Q: One arginine on a strand of the target lies between an acidic loop and a hydrophobic patch. What protein is this, and what binds there?

A: It is UPF0235 protein A2X94_16860 from unclassified Bdellovibrionales, or possibly one domain of it, paired with a designed nanobody. All structures and binding effects here are computed, not measured.

Q: These are the sequences, numbered sequentially rather than by an antibody scheme.

Target: MSADATSAWISEVSGGVIVRILVQPKASRTEVMGPHGEPARLKIRVAAPPVDGAANEELLRFLKKQLKLPISQLVIVRGDSSKMKDVLCSGASLNQVLQALSSGR

Starting nanobody: QVQLVESGGGLVQPGGSLRLSCAASGSDIRRFGPGWYRQAPGEQRESVASMDYFGTIKYADSVKGRFTISRDNAKNTVALQMNSLKPEDTAVYYCHAEIPVGYYKKDYWGQGTQVTVSS

This is the structural model for those sequences.
């Protein structure tokens, strides 16, 4: 069994992990939809209008809750103004983030 | 408290070199896309070099091949190596980083360091 087949949207970096996300705004609630596209990004519906500040805030609020990390350990490092966003989860392990965002539970 | 402090400016002859350094405190600058800007008297501040989290680097066309941005993650510093300096490079050089505060990012600037290229 290889976790590499499910890891296209997540990668380890110095000091944490990067999650590659595709944001779908205007949702009724914020939720993970699973891997999407090629190369795969983790698709997340976001309960916010499609303006950069609102969607970014809601995405980070959601990730903070799902990963149980302080907000200071979550930052959008690429894609502030794009639906395709890369989020750094500082001090998190690959398995921690993968388990939290892959289960859908 | 986040602070950015530049050093390494000075007076140099045309063709000379200088190395600017920016030390960060209160945050991990390597995570937040540090960059260098410059401003000559009467001009608007312009981007000189920037680096994103992944190490992707952009330079202003006027400095390509002469300037090199780098970071030292252990020292939490970012540097600008400036070679083949020209009089038109004369400016105050500023360190910049976009650093998260809560759910938002905030721009932080150093105090600036003067670079003067003159014979």
């Amino acid at each position: 069994m290889s976790a590499d087949a499910t890891s296209a949207w997540i990668s380890e970096v110095s000091g944490g992990v990067i999650v590659r996300i595709l944001v779908q705004p205007k949702a009724s609630r914020t939720e993970v939809m699973g891997p999407h596209g090629e190369p795969a990004r983790l698709k997340i519906r976001v309960a916010a209008p499609p303006v950069d500040g609102a969607a970014n805030e809601e995405l980070l609020r959601f990730l903070k809750k799902q990963l149980k990390l302080p907000i200071s350990q979550l930052v959008i490092v690429r894609g502030d103004s794009s639906k395709m966003k890369d989020v750094l989860c500082s001090g998190a392990s690959l398995n921690q983030v993968l388990q939290a965002l892959s289960s859908g539970r | 408290q986040v602070q950015l402090v530049e050093s390494g400016g000075g007076l140099v002859q045309p063709g000379g070199s200088l190395r600017l350094s920016c030390a960060a405190s209160g945050s991990d600058i390597r995570r937040f896309g540090p960059g260098w800007y410059r401003q000559a008297p009467g001009e608007q501040r312009e981007s000189v070099a920037s680096m994103d989290y992944f190490g992707t680097i952009k330079y202003a066309d006027s400095v390509k091949g002469r300037f090199t941005i780098s970071r030292d993650n252990a020292k939490n510093t970012v540097a600008l190596q400036m070679n083949s300096l020209k009089p038109e490079d004369t400016a105050v050089y500023y360190c910049h980083a976009e650093i998260p505060v809560g759910y938002y990012k905030k721009d932080y600037w150093g105090q600036g360091t003067q670079v003067t290229v003159s014979s």

Binder Lys105, in CDR3, forms a salt bridge with target Asp80 and a hydrogen bond to the Ile76 backbone. How would K105A fare?

A: Likely worse than the start, with no reliable pose. Alanine can make neither interaction, which probably explains the loss.

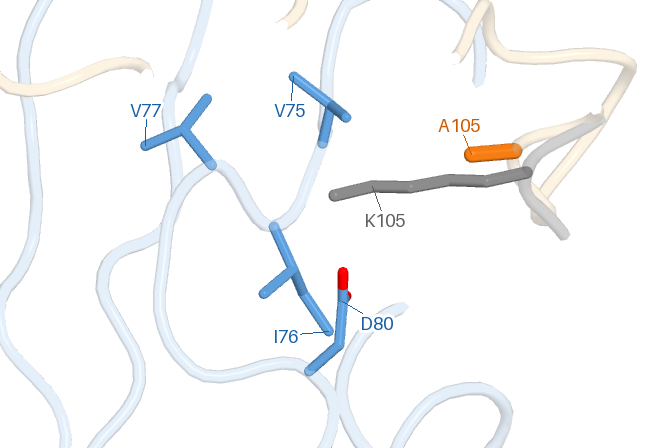
K105A overlaid on the starting pose near target Ile76 and Asp80, with old side chains gray, new ones orange and target residues blue. Throughout, dashed lines are the polar contacts of just the one model drawn; the text follows the consensus of the predictions, so the two can differ.

Q: Binder Tyr53, in CDR2, rests on target Ile18, Val77 and Leu88. Would Y53R lose grip?

A: Yes, the predicted grip loosens, and the pose becomes uncertain. A charge probably suits that hydrophobic patch poorly.

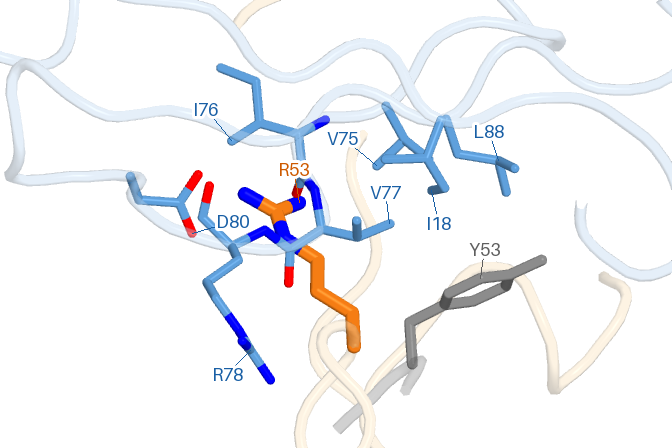
Y53R overlaid near target Ile18, Val77 and Leu88.

Q: Binder Thr56, in CDR2, hydrogen-bonds to that target arginine, Arg78. Does T56I make a better binder?

A: No, a worse one is predicted, without a dependable pose. Isoleucine lacks the hydroxyl that presumably holds the arginine.

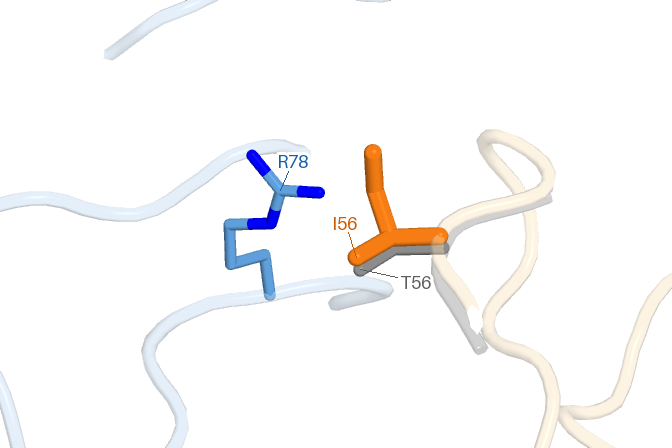
T56I beside target Arg78.

Q: Binder Arg30, in CDR1, has no steady contact, while Tyr103 in CDR3 lies against target helix residues Glu57, Leu60 and Arg61, plus loop residue Ile71. Is R30N+Y103F better or worse?

A: Worse, by prediction, with no clear pose. The tyrosine hydroxyl may suit its charged neighbors, but either swap could be responsible.

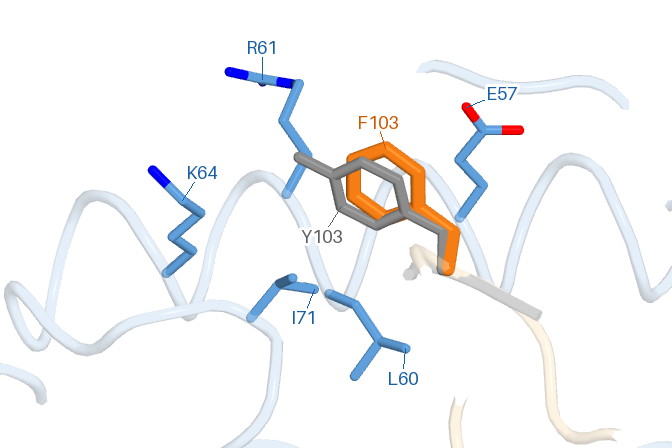
Y103F near target Glu57, Leu60, Arg61 and Ile71.

Q: Binder Gly102, in CDR3, only grazes target Ile71. R30M+G102Y, which also replaces Arg30: gain, loss or wash?

A: A predicted loss, and placement is unresolved. The loop may need glycine's flexibility or small size, though neither swap is isolated.

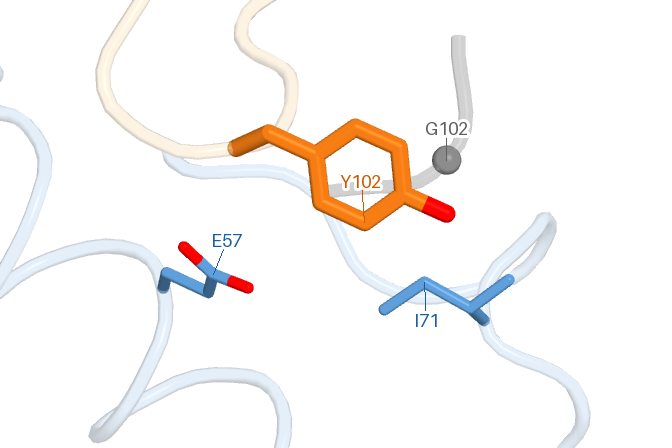
G102Y overlaid near target Glu57 and Ile71.

Q: In CDR2, binder Phe54 touches target Ile18, Val77, Arg78 and Asp86, and Gly55 has no regular partner. How would F54Y+G55D fare?

A: Likely better, and it becomes the working design. Tyr54 contacts Ile18 and hydrogen-bonds to Asp86, while Asp55 and binder Arg71 hydrogen-bond to target Ser14. Binder Asp52 and Thr56 release Arg78. The new polar bonds may outweigh that, but the swaps share the credit.

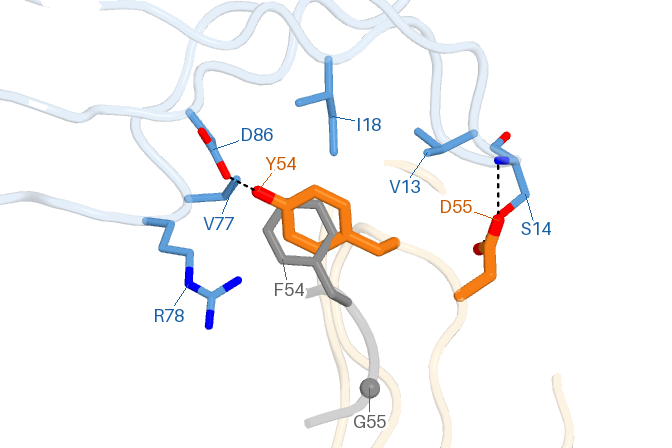
F54Y+G55D near target Ser14, Ile18, Arg78 and Asp86.

Q: Binder Tyr54 now bonds to target Asp86, and Arg30 remains unengaged. Would R30V+Y54F lose grip?

A: Yes, it is expected to loosen. Phe54 keeps Ile18 but loses Asp86, and Val30 finds no steady partner. That points to the hydroxyl, although the Arg30 swap may contribute.

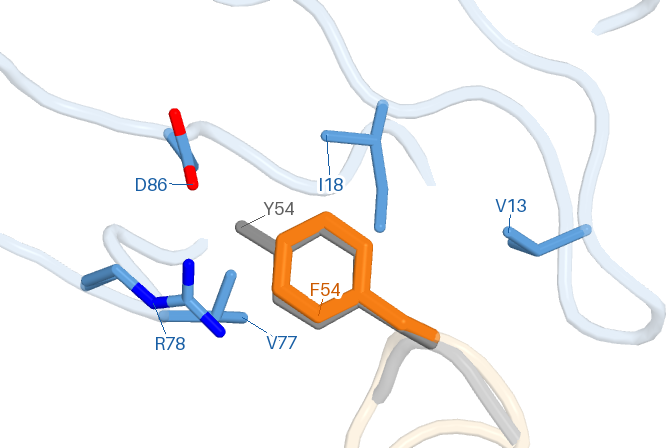
Y54F near target Ile18 and Asp86.

Q: Binder Gly102 brushes target Ile71, and Lys105 contacts Val75, Ile76 and Asp80. Does G102F+K105I improve binding?

A: No, it is predicted to be far worse, with no trustworthy pose. Losing the salt bridge and crowding the loop could both matter.

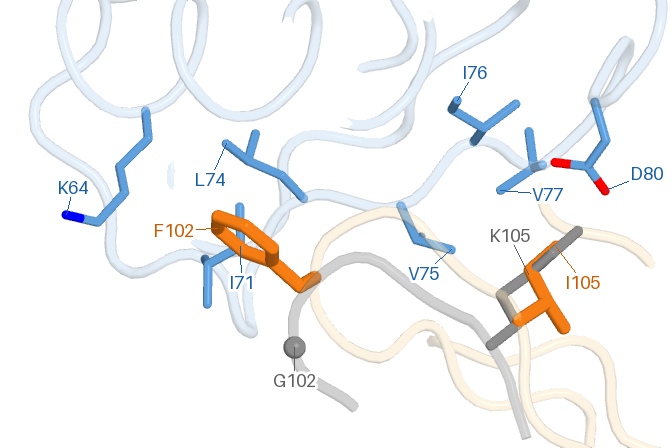
G102F+K105I overlaid near target Ile71, Ile76 and Asp80.

Q: Starting from those same Lys105 contacts, is K105P better or worse?

A: Worse, as modelled. Pro105 sits against target Val75 and Val77, and binder Tyr103 gains a backbone hydrogen bond with Ile76. The Asp80 salt bridge disappears, however, as does binder Tyr104's bond to Glu57. Hydrophobic contact apparently cannot replace the lysine's charge.

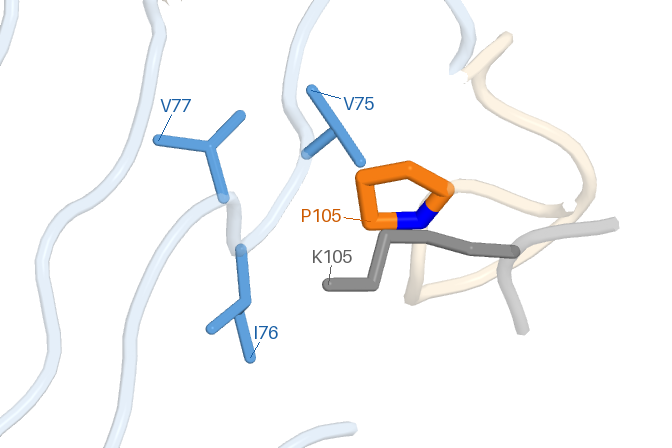
K105P near target Val75, Ile76 and Val77, with the old binder overlaid on the new pose.

Q: Binder Tyr54 lies on target Ile18 and bonds to Asp86. Y54K: gain, loss or wash?

A: A large predicted loss, leaving the pose undetermined. Lysine might pair with Asp86, but it gives up the ring and brings positive charge near Arg78.

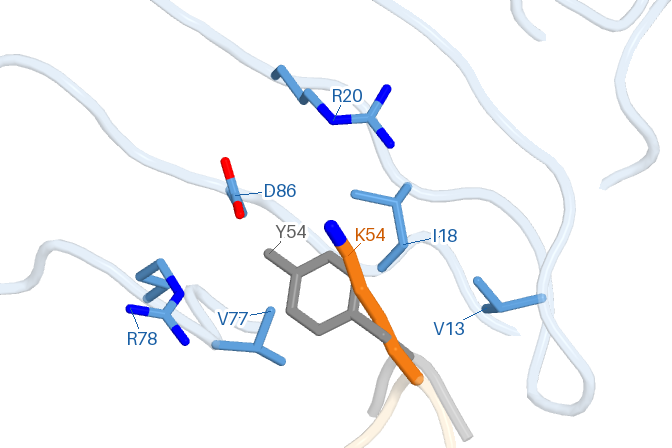
Y54K near target Ile18, Arg78 and Asp86.

Q: In the working design, binder Tyr53 touches target Val77 and Leu88. How would Y53F fare?

A: Likely better, so this mutant is carried forward. Phe53 also reaches Ile18, and binder Asp52 and Thr56 regain Arg78, although Tyr54 leaves Ile18 and Asp55 loses its Ser14 bonds. The patch seems to prefer a wholly nonpolar ring, consistent with the arginine result.

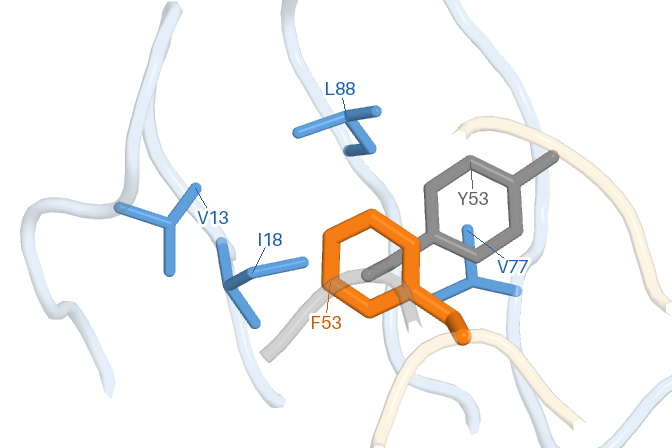
Y53F near target Ile18, Val77 and Leu88.

Q: Binder Gly102 skims target Ile71, and Tyr104 packs against and hydrogen-bonds to Glu57. Would G102R+Y104R lose grip?

A: Yes, the computed grip loosens sharply, and no convincing pose emerges. Two added positive charges near target Arg61 and Lys64 may be repelled, but the swaps' effects cannot be separated.

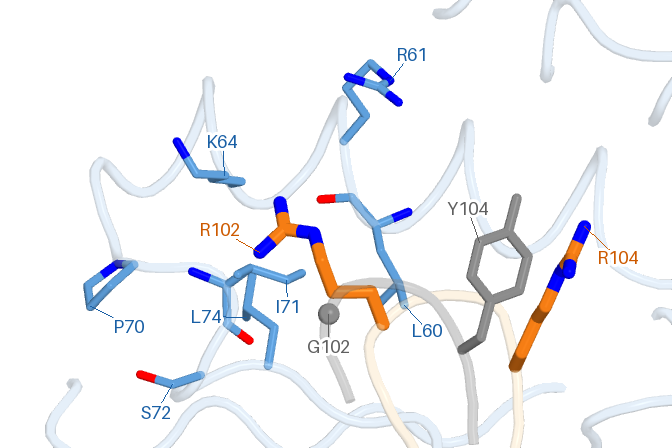
G102R+Y104R overlaid near target Arg61, Lys64 and Ile71.

Q: Binder Val101, in CDR3, makes no lasting target contact. Does V101S make a better binder?

A: No, a far worse one is predicted. Ser101 has no steady contact either, yet binder Asp52 and Thr56 lose Arg78, and Phe53 loses Ile18. Local contacts don't explain this; valine may support the loop's shape.

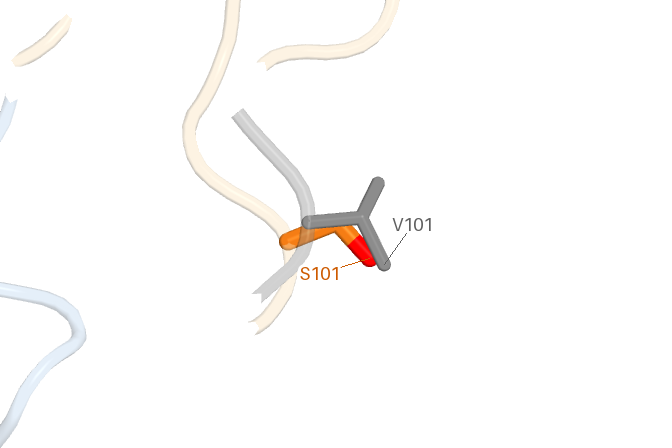
V101S, with no target residue close enough to draw.

Q: Binder Pro100, in CDR3, rests on target Val75. Is P100Q better or worse?

A: Better, by prediction, making it the working design. Gln100 keeps Val75 and adds hydrogen bonds to the backbone of target Leu74 and Ile76, while binder Tyr54 loses contact with Val77. Glutamine's amide probably satisfies exposed backbone groups along the strand, which proline cannot do.

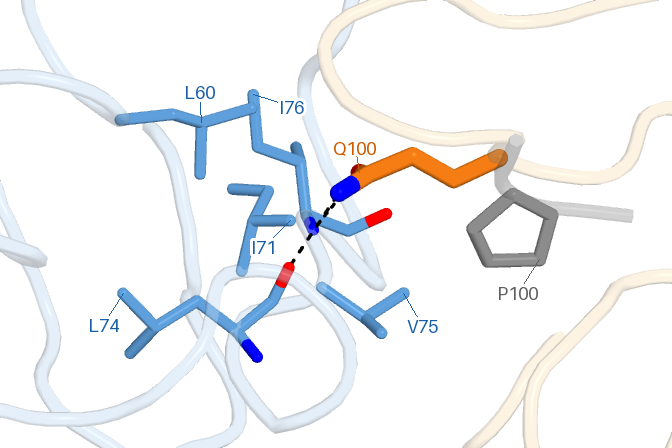
P100Q beside target Leu74, Val75 and Ile76.

Q: Binder Val101 still has no steady partner. V101S next to Gln100: gain, loss or wash?

A: Again a large predicted loss, this time without a credible pose. The repeat supports an indirect, structural role for valine.

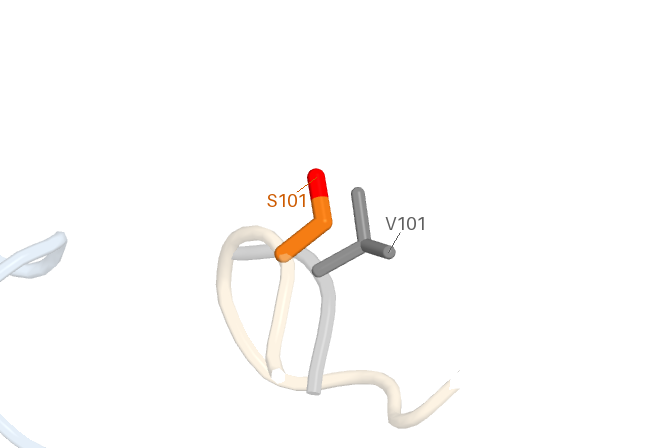
V101S, with no target residue within drawing range.

Q: Binder Thr56 bonds to target Arg78, and Lys105 to Ile76 and Asp80. How would T56I+K105A fare?

A: Likely far worse, with the pose in doubt. Each swap hurt the starting design alone, and together they probably remove polar anchors from both CDR2 and CDR3.

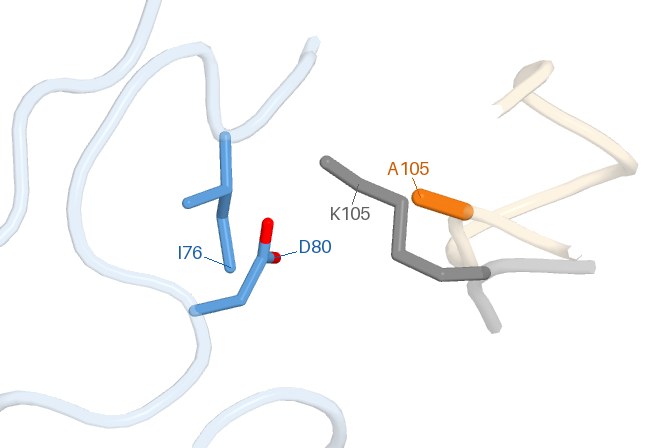
K105A overlaid near target Ile76 and Asp80.

Q: Binder Gly33, in CDR1, has no steady contact, while Lys105 holds target Ile76 and Asp80. Would G33A+K105A lose grip?

A: Yes, the modelled grip loosens greatly, and no firm pose remains. Removing the lysine is a likely cause, while the effect of G33A alone is unknown.

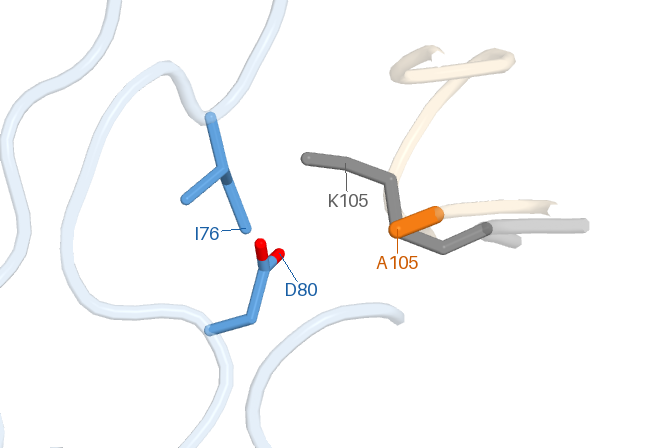
The mutant's K105A swap overlaid beside target Ile76 and Asp80.

Q: Which design comes out best?

A: The one carrying Y53F+F54Y+G55D+P100Q. It is predicted to bind far better than the start, with moderate confidence in its interface.

Final nanobody: QVQLVESGGGLVQPGGSLRLSCAASGSDIRRFGPGWYRQAPGEQRESVASMDFYDTIKYADSVKGRFTISRDNAKNTVALQMNSLKPEDTAVYYCHAEIQVGYYKKDYWGQGTQVTVSS

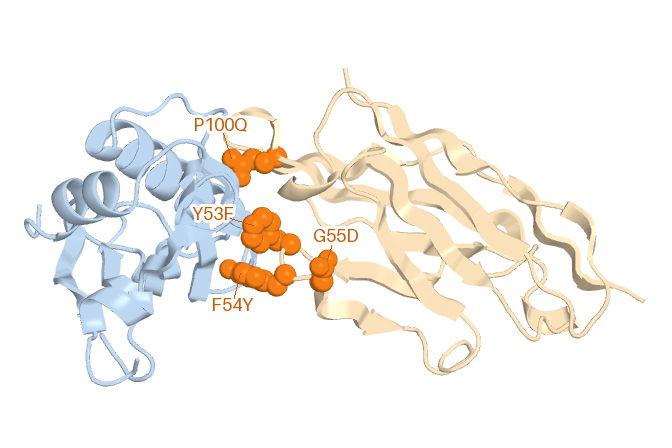
The final complex, with the target pale blue, the binder pale orange and changed side chains as orange spheres.

Q: What does this target want from a binder?

A: In CDR2, the predictions favor a nonpolar ring at 53 for target Ile18, Val77 and Leu88, and tyrosine at 54 to bond with Asp86. Binder Asp52 and Thr56 supply an acid and a hydroxyl for Arg78. The value of Asp55 itself is unsettled.

In CDR3, they favor glutamine at 100 for the target's Leu74 and Ile76 backbone, and lysine at 105 for Ile76 and Asp80. Binder Tyr103 and Tyr104 cover the helix around Glu57, though neither is changed alone.

They disfavor positive charges at 53 or 54, nonpolar replacements at 56 or 105, and serine in place of Val101, despite its lack of contacts. Bulky residues at 102 also look risky, although they only appear alongside other swaps.